# Designing a minibinder for a Natrinema protein

The target is a twin-arginine translocation signal domain-containing protein from Natrinema.

Target sequence: MSENDEGRSRRNVLKTSAATVAAGVGTVAAVGTASASDWGIDVGDQVQAWGDFGYAPGWENSDRSGEWTEINHSWAGYVQAIADDDGTTVYKVDWHKLDNDWWIADRFVREI

Starting minibinder: SIEIIAAILNILIDELSEKGLIDDSQRENMKETISEIVKSKQAKMLKSYMIKFLKFVEEKLKEAAQQ

Structure prediction before any mutation:
Amino acid sequence: MSENDEGRSRRNVLKTSAATVAAGVGTVAAVGTASASDWGIDVGDQVQAWGDFGYAPGWENSDRSGEWTEINHSWAGYVQAIADDDGTTVYKVDWHKLDNDWWIADRFVREI
Amino acid sequence: SIEIIAAILNILIDELSEKGLIDDSQRENMKETISEIVKSKQAKMLKSYMIKFLKFVEEKLKEAAQQ
């Protein structure tokens, strides 16, 4: 099956990318799991923030908009969702030090 | 203005890179972060970023000056 269903999924991802990934059934999770060790960070992985001089932006929304917070260097959390924002992979992370999950760009995180 | 602050930060980042205090990867990452904040129009976030950046610069210059 080509990924023509991606057209419909793409539209949903644009609206509710975090919820779509979370609700996007085992197919998305299975692909992520099958590729995780070879291709980077997956949902469920523990990550650590690697910000420039101790700082990285955390965003409310997967399109890096809305409310924001500071994610400090070395803070850790578990990946809850993955999305693409204008060609950048972003991760929703349940940060140990914060009360809410916040989205962070891939360049600021490392798997631990 | 947010754009003026961003322009000043970009100049300082380039100067740090020229002096060897940051590498090319750090320079590009910092510039991309500033661009993200400006695109989102988050003036308070840019101010917070600027404060942390200036503290970083101060520490680098203080370290060099105490030699």
């Amino acid at each position: 099956m080509s990924e023509n269903d991606e057209g419909r999924s793409r539209r949903n991802v644009l609206k509710t990318s975090a919820a779509t990934v979370a609700a996007g059934v085992g197919t998305v999770a299975a692909v992520g799991t099958a590729s995780a060790s070879d291709w980077g960070i997956d949902v469920g992985d523990q990550v650590q923030a690697w910000g420039d001089f101790g700082y990285a932006p955390g965003w409310e929304n997967s399109d890096r908009s809305g409310e924001w917070t500071e994610i400090n260097h070395s803070w850790a959390g578990y990946v809850q969702a993955i999305a693409d924002d204008d060609g950048t992979t972003v991760y929703k992370v349940d940060w140990h030090k914060l009360d809410n999950d916040w989205w962070i760009a891939d360049r600021f995180v490392r798997e631990i | 203005s947010i754009e003026i602050i961003a322009a000043i930060l970009n100049i300082l980042i380039d100067e740090l890179s020229e002096k060897g205090l940051i590498d090319d990867s750090q320079r590009e990452n910092m510039k991309e972060t500033i661009s993200e904040i400006v695109k989102s129009k988050q003036a308070k976030m840019l101010k917070s970023y600027m404060i942390k950046f200036l503290k970083f610069v101060e520490e680098k210059l203080k370290e060099a000056a105490q030699q």

Every structure and binding effect here is a model's educated guess, computed rather than measured.

## 1. Positions 45 and 52

Per the prediction, M to P at position 45 with K to R at position 52, both in binder helix 3, appears to boost binding. Arginine keeps lysine's packing against target F53 and Y55 and its salt bridge to E70, and adds hydrogen bonds to target N72 and the G54 backbone. Its branched tip offers more donors, which plausibly suits this polar edge. Proline retains target W59 and W68 but loses P57. Neither mutation is tested alone, and the pair becomes the working design.

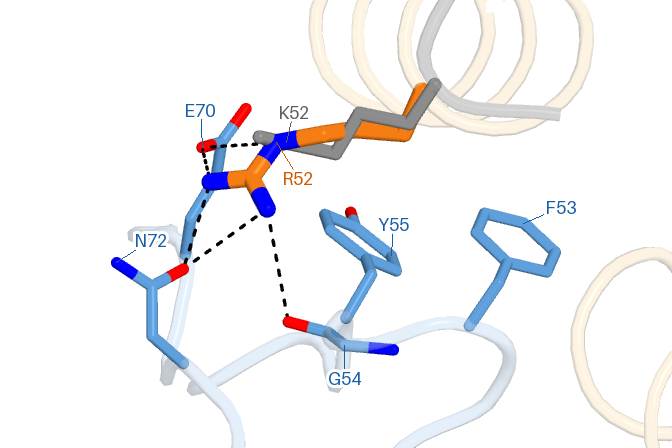
K to R at position 52, with the old side chain gray, the new one orange, and target F53, G54, Y55, E70 and N72 blue. The close-ups each come from a single predicted structure, whose polar contacts are dashed; a bond that most other predictions lack is treated as absent in the text.

## 2. Positions 29, 44 and 49

This mutant has N to D at position 29, K to E at position 44 and Y to F at position 49, and its predicted affinity decreases. Binder D29 puts a negative charge near target D52, so repulsion is a possible cause. Binder E44 only grazes target W68, where lysine made fuller contact, while F49 still meets target F53 and Y55. The working design stands.

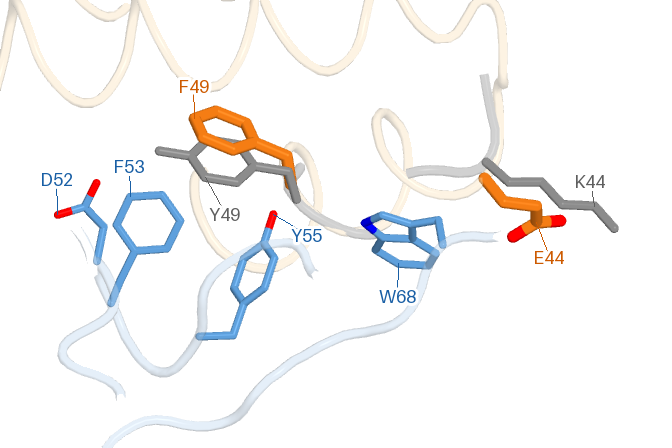
Y to F at position 49 and K to E at position 44, with target D52, F53, Y55 and W68.

## 3. Positions 40, 45 and 56

With S to A at position 40, P to L at position 45 and F to V at position 56, the modelled mutant seems to bind far less strongly than the working design. The replaced residues all touch target rings: S40 meets W59, P45 meets W59 and W68, and F56 meets F53. Disturbed aromatic packing may be responsible, but the model cannot place the mutant reliably. It is dropped.

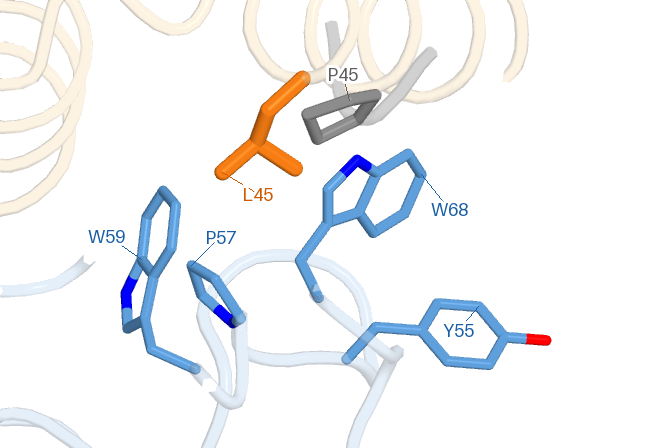
P to L at position 45, with target Y55, P57, W59 and W68.

## 4. Positions 36 and 52

When introduced together, E to M at position 36 and R to Y at position 52 are predicted to impair binding severely. Binder E36 forms salt bridges with target R64 and R107, and binder R52 with target E70. Neutral replacements cannot supply these charge pairs, which may matter, although the new contacts are too uncertain to read. Neither mutation is kept.

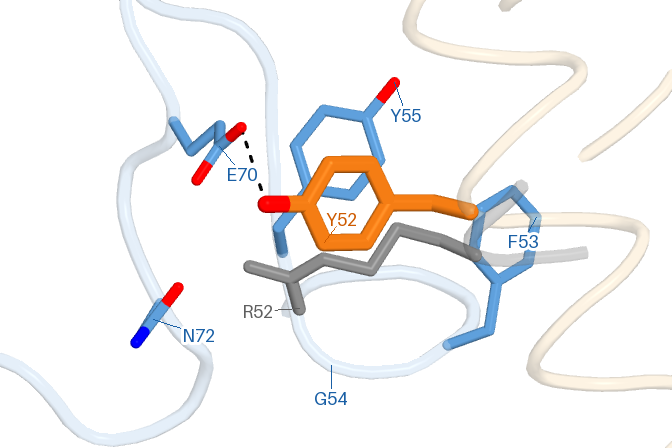
R to Y at position 52, with target F53, Y55, E70 and N72.

## 5. Positions 32, 36 and 44

From what the model says, combining E to Q at position 32, E to I at position 36 and K to V at position 44 likely leaves binding about the same. The salt bridges to target R64 and R107 disappear, but binder I36 nestles against target W59, A105, R107 and F108, and V44 still reaches target W68. New nonpolar contact may offset the lost charge pairs. The working design is unchanged.

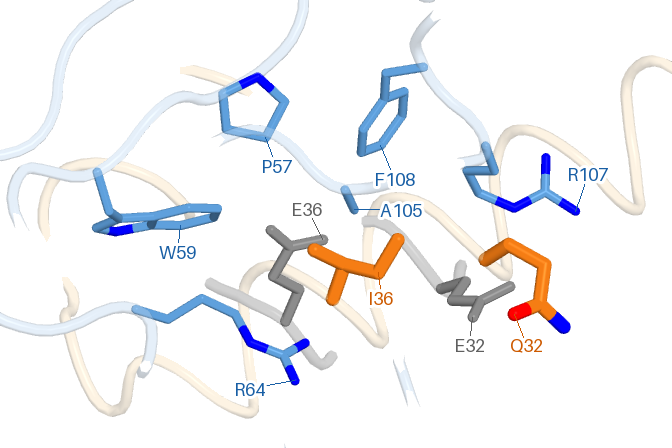
E to I at position 36 and E to Q at position 32, with target W59, R64, A105, R107 and F108.

## 6. Positions 33, 44 and 49

With T to I at position 33, K to E at position 44 and Y to F at position 49, computed binding comes out far stronger than for the working design. Isoleucine, in helix 2, gives up threonine's hydrogen bonds to target D52 and R107, but extends its packing from target P57 and F108 to F53 and Y55. A larger hydrophobic side chain seems to suit this ring-lined patch.

The other two mutations also occur in mutant 2, which points to I33 as the source of the gain, although that mutant's D29 clouds the comparison. All three enter the working design.

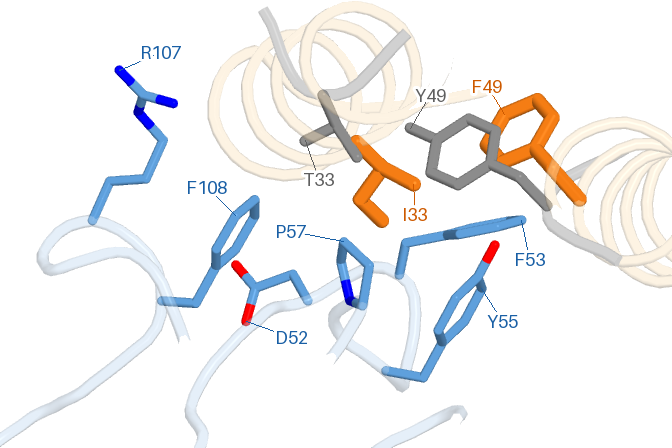
T to I at position 33 and Y to F at position 49, with target F53, Y55, P57 and F108.

## 7. Positions 30 and 48

Per the prediction, M to Q at position 30 with S to D at position 48 appears to compromise binding badly. No dependable complex emerges, so we reason from the old contacts. Binder M30 rests on target F53, where glutamine would be more polar. Binder S48 hydrogen bonds to target E70, which would probably repel aspartate. Both mutations are discarded.

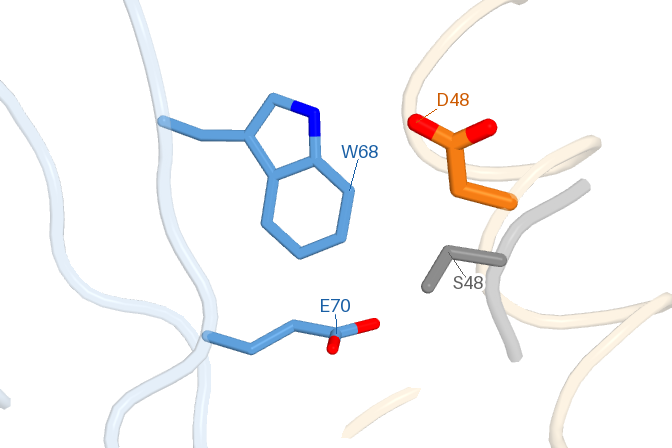
S to D at position 48, with target W68 and E70.

## 8. Positions 36 and 39

After E to Y at position 36 and K to G at position 39, both in helix 2, predicted affinity increases. Tyrosine forfeits glutamate's salt bridges but lies against target P57, W59, R64, A105 and F108. It also hydrogen bonds to the target's A105 backbone and, through its own backbone, to R64. A broad ring with a polar tip seems well matched to this mixed surface.

Glycine loses a salt bridge to target D85 but removes a positive charge near target R64, so either mutation could contribute. Both join the working design.

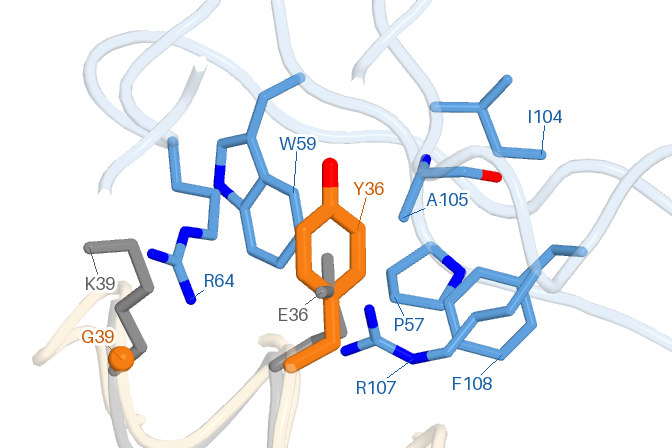
E to Y at position 36 and K to G at position 39, with target P57, W59, R64, A105 and F108.

## 9. Positions 25 and 49

Carrying S to R at position 25 and F to D at position 49, the modelled mutant seems to bind much less strongly than the working design. Binder S25 hydrogen bonds to target D52, and binder F49 covers target F53 and Y55. Burying aspartate against those rings would probably be costly, but there is no trustworthy placement to confirm this. The mutant is set aside.

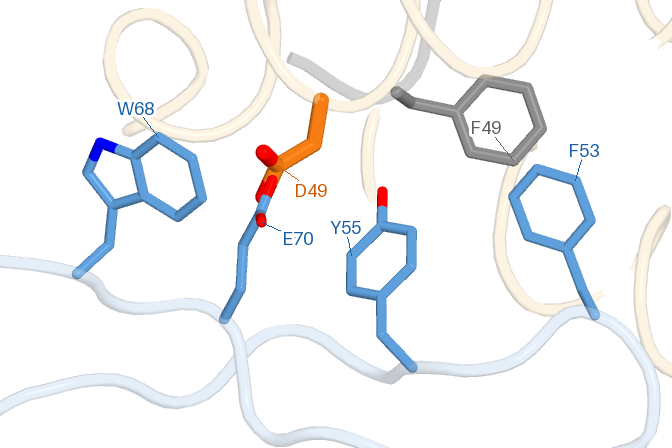
F to D at position 49, with the mutant laid onto the earlier design's pose beside target F53, Y55, W68 and E70.

## 10. Positions 29, 33 and 36

When introduced into this binder, N to L at position 29, I to V at position 33 and Y to I at position 36 are predicted to impair binding greatly. Leucine cannot make asparagine's hydrogen bonds to the target backbone at D52 and F53, valine is shorter than isoleucine, and I36 lacks tyrosine's ring and hydroxyl. These losses along helix 2 may add up, though the bound arrangement is unresolved. None is retained.

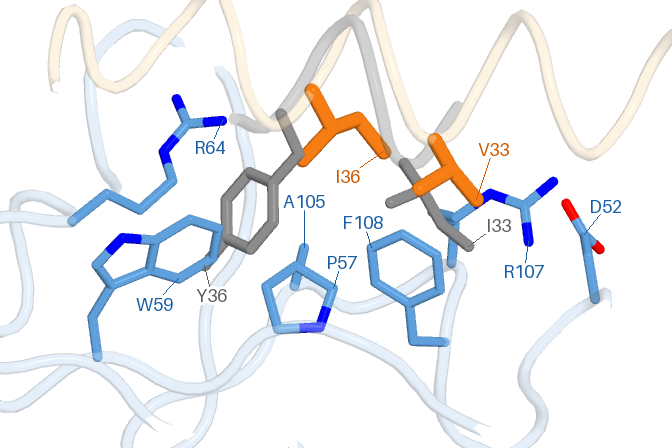
Y to I at position 36 and I to V at position 33, with target P57, W59, R64, A105 and F108.

## 11. Positions 36 and 52

From what the model says, Y to E at position 36 with R to K at position 52 likely diminishes binding. Both restore starting residues. Glutamate regains salt bridges to target R64 and R107 but loses A105, while lysine keeps target E70 but loses N72. Charge pairing apparently does not make up for the lost packing and hydrogen bonds. The working design keeps Y36 and R52.

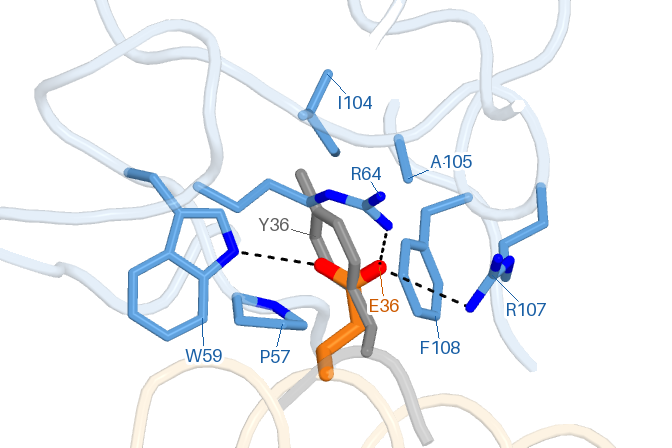
Y to E at position 36, with target P57, W59, R64, A105, R107 and F108.

## 12. Positions 52 and 56

With R to D at position 52 and F to Y at position 56, computed binding comes out far weaker than for the working design. Aspartate reverses the charge facing target E70, and tyrosine adds a hydroxyl to a ring that touches target F53. Repulsion is the more obvious suspect, but the model settles on no convincing complex and the effects cannot be separated. Neither is adopted.

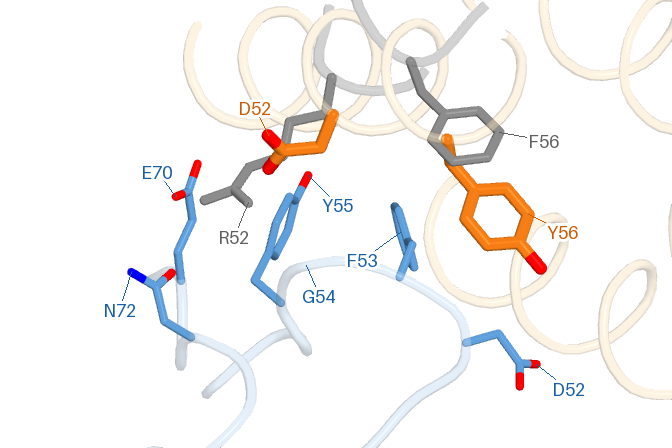
R to D at position 52 and F to Y at position 56, with target F53, Y55, E70 and N72.

## 13. Positions 30, 33 and 42

Per the prediction, combining M to I at position 30, I to M at position 33 and Q to V at position 42 appears to compromise binding heavily. In the binder's loop, Q42 hydrogen bonds to target W59 and the G66 backbone, whereas valine finds no lasting partner. That loss may explain the result. Binder I30 and M33 touch the same target residues as before, though their altered shapes could also count. The working design stays.

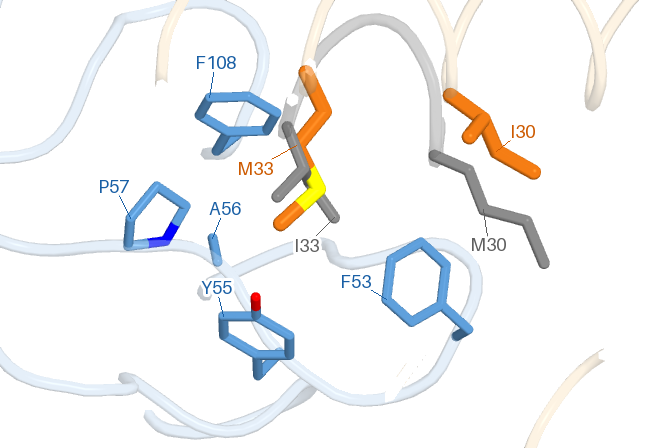
I to M at position 33 and M to I at position 30, with target F53, Y55, P57 and F108.

## 14. Positions 36, 45 and 52

This mutant has Y to F at position 36, P to M at position 45 and R to K at position 52, and its predicted affinity decreases sharply. Its position on the target is uncertain. Phenylalanine lacks the hydroxyl that bonds to the target's A105 backbone, and lysine misses target N72 in earlier models. Yet M45 and K52 both occur in the starting binder, so the contacts do not fully explain so large a drop. Nothing is carried forward.

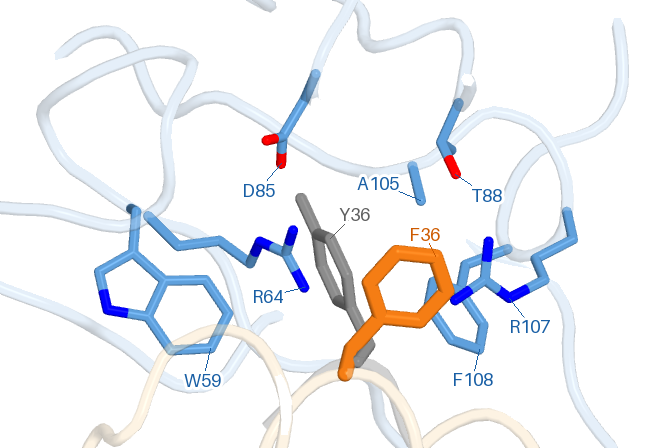
Y to F at position 36, with the mutant laid onto the earlier design's pose beside target W59, R64, A105 and F108.

## 15. Positions 42, 44 and 49

With Q to L at position 42, E to F at position 44 and F to Y at position 49, the modelled mutant seems to bind far less strongly than the working design. Leucine cannot form Q42's hydrogen bonds, echoing mutant 13. Binder F44 would add bulk beside target W68, and Y49 would return a hydroxyl near target F53 and Y55. Without a credible complex the cause remains open, and the mutant is dropped.

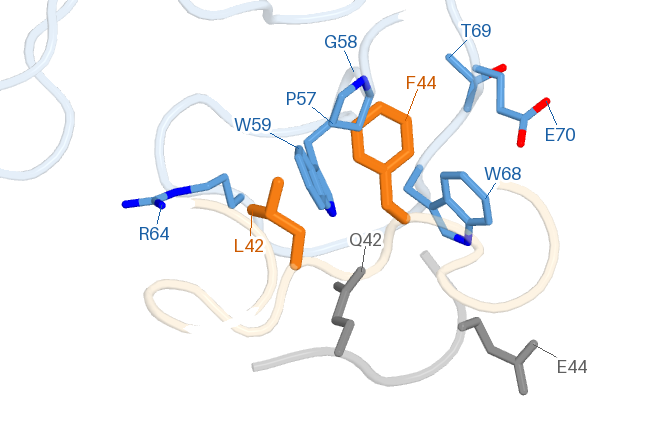
Q to L at position 42 and E to F at position 44, with the mutant laid onto the earlier design's pose beside target W59, R64 and W68.

## 16. Positions 32 and 33

When introduced together, E to I at position 32 and I to V at position 33 are predicted to impair binding. Binder I32 still touches target R107 but forms no salt bridge. Valine, just one carbon smaller than isoleucine, keeps target F108 and loses F53, Y55 and P57, suggesting that reach matters here. Either loss could contribute, and neither mutation is kept.

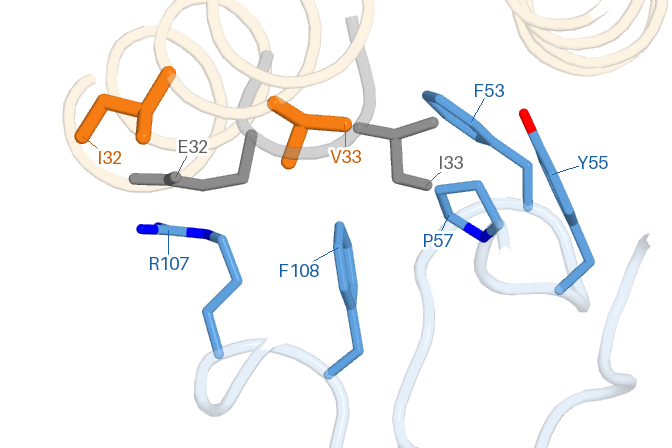
I to V at position 33 and E to I at position 32, with target F53, Y55, P57, R107 and F108.

## What this target wants from a binder

The best design combines mutants 1, 6 and 8. It has a confidently modelled interface and is predicted to bind far more strongly than the starting binder.

Final sequence: SIEIIAAILNILIDELSEKGLIDDSQRENMKEIISYIVGSKQAEPLKSFMIRFLKFVEEKLKEAAQQ

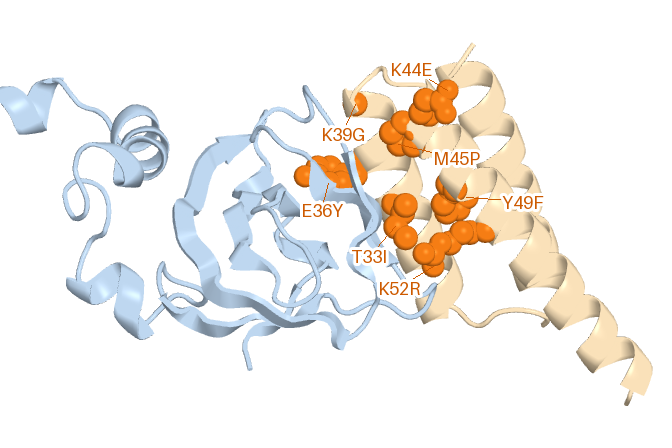
The whole final complex, with the target pale blue, the binder pale orange and side chains that differ from the start as orange spheres.

The predictions favor hydrophobic cover for the target's rings, bordered by hydrogen bonds and matched charges. Because mutations come in groups, each positional preference is an inference.

On binder helix 2, they favor isoleucine at 33 to span target F53, Y55, P57 and F108, and tyrosine at 36 to reach target W59, R64 and A105. Binder M30, along with F49 and F56 on helix 3, supplies further nonpolar contact with target F53. Binder P45 sits against target W59 and W68, while G39 and E44 come along without separate evidence of benefit.

Among polar residues, they favor arginine at 52 for target E70 and N72, glutamine at 42 for target W59 and G66, serine at 48 for target E70, and asparagine at 29 for the target backbone. Glutamate at 32 pairs with target R107, though mutant 5 suggests that its loss can be offset.

The predictions argue against aspartate at binder positions 29, 48 and 52, near target acids, or at 49, against target rings. They also disfavor designs that make position 42 hydrophobic or shorten position 33 to valine.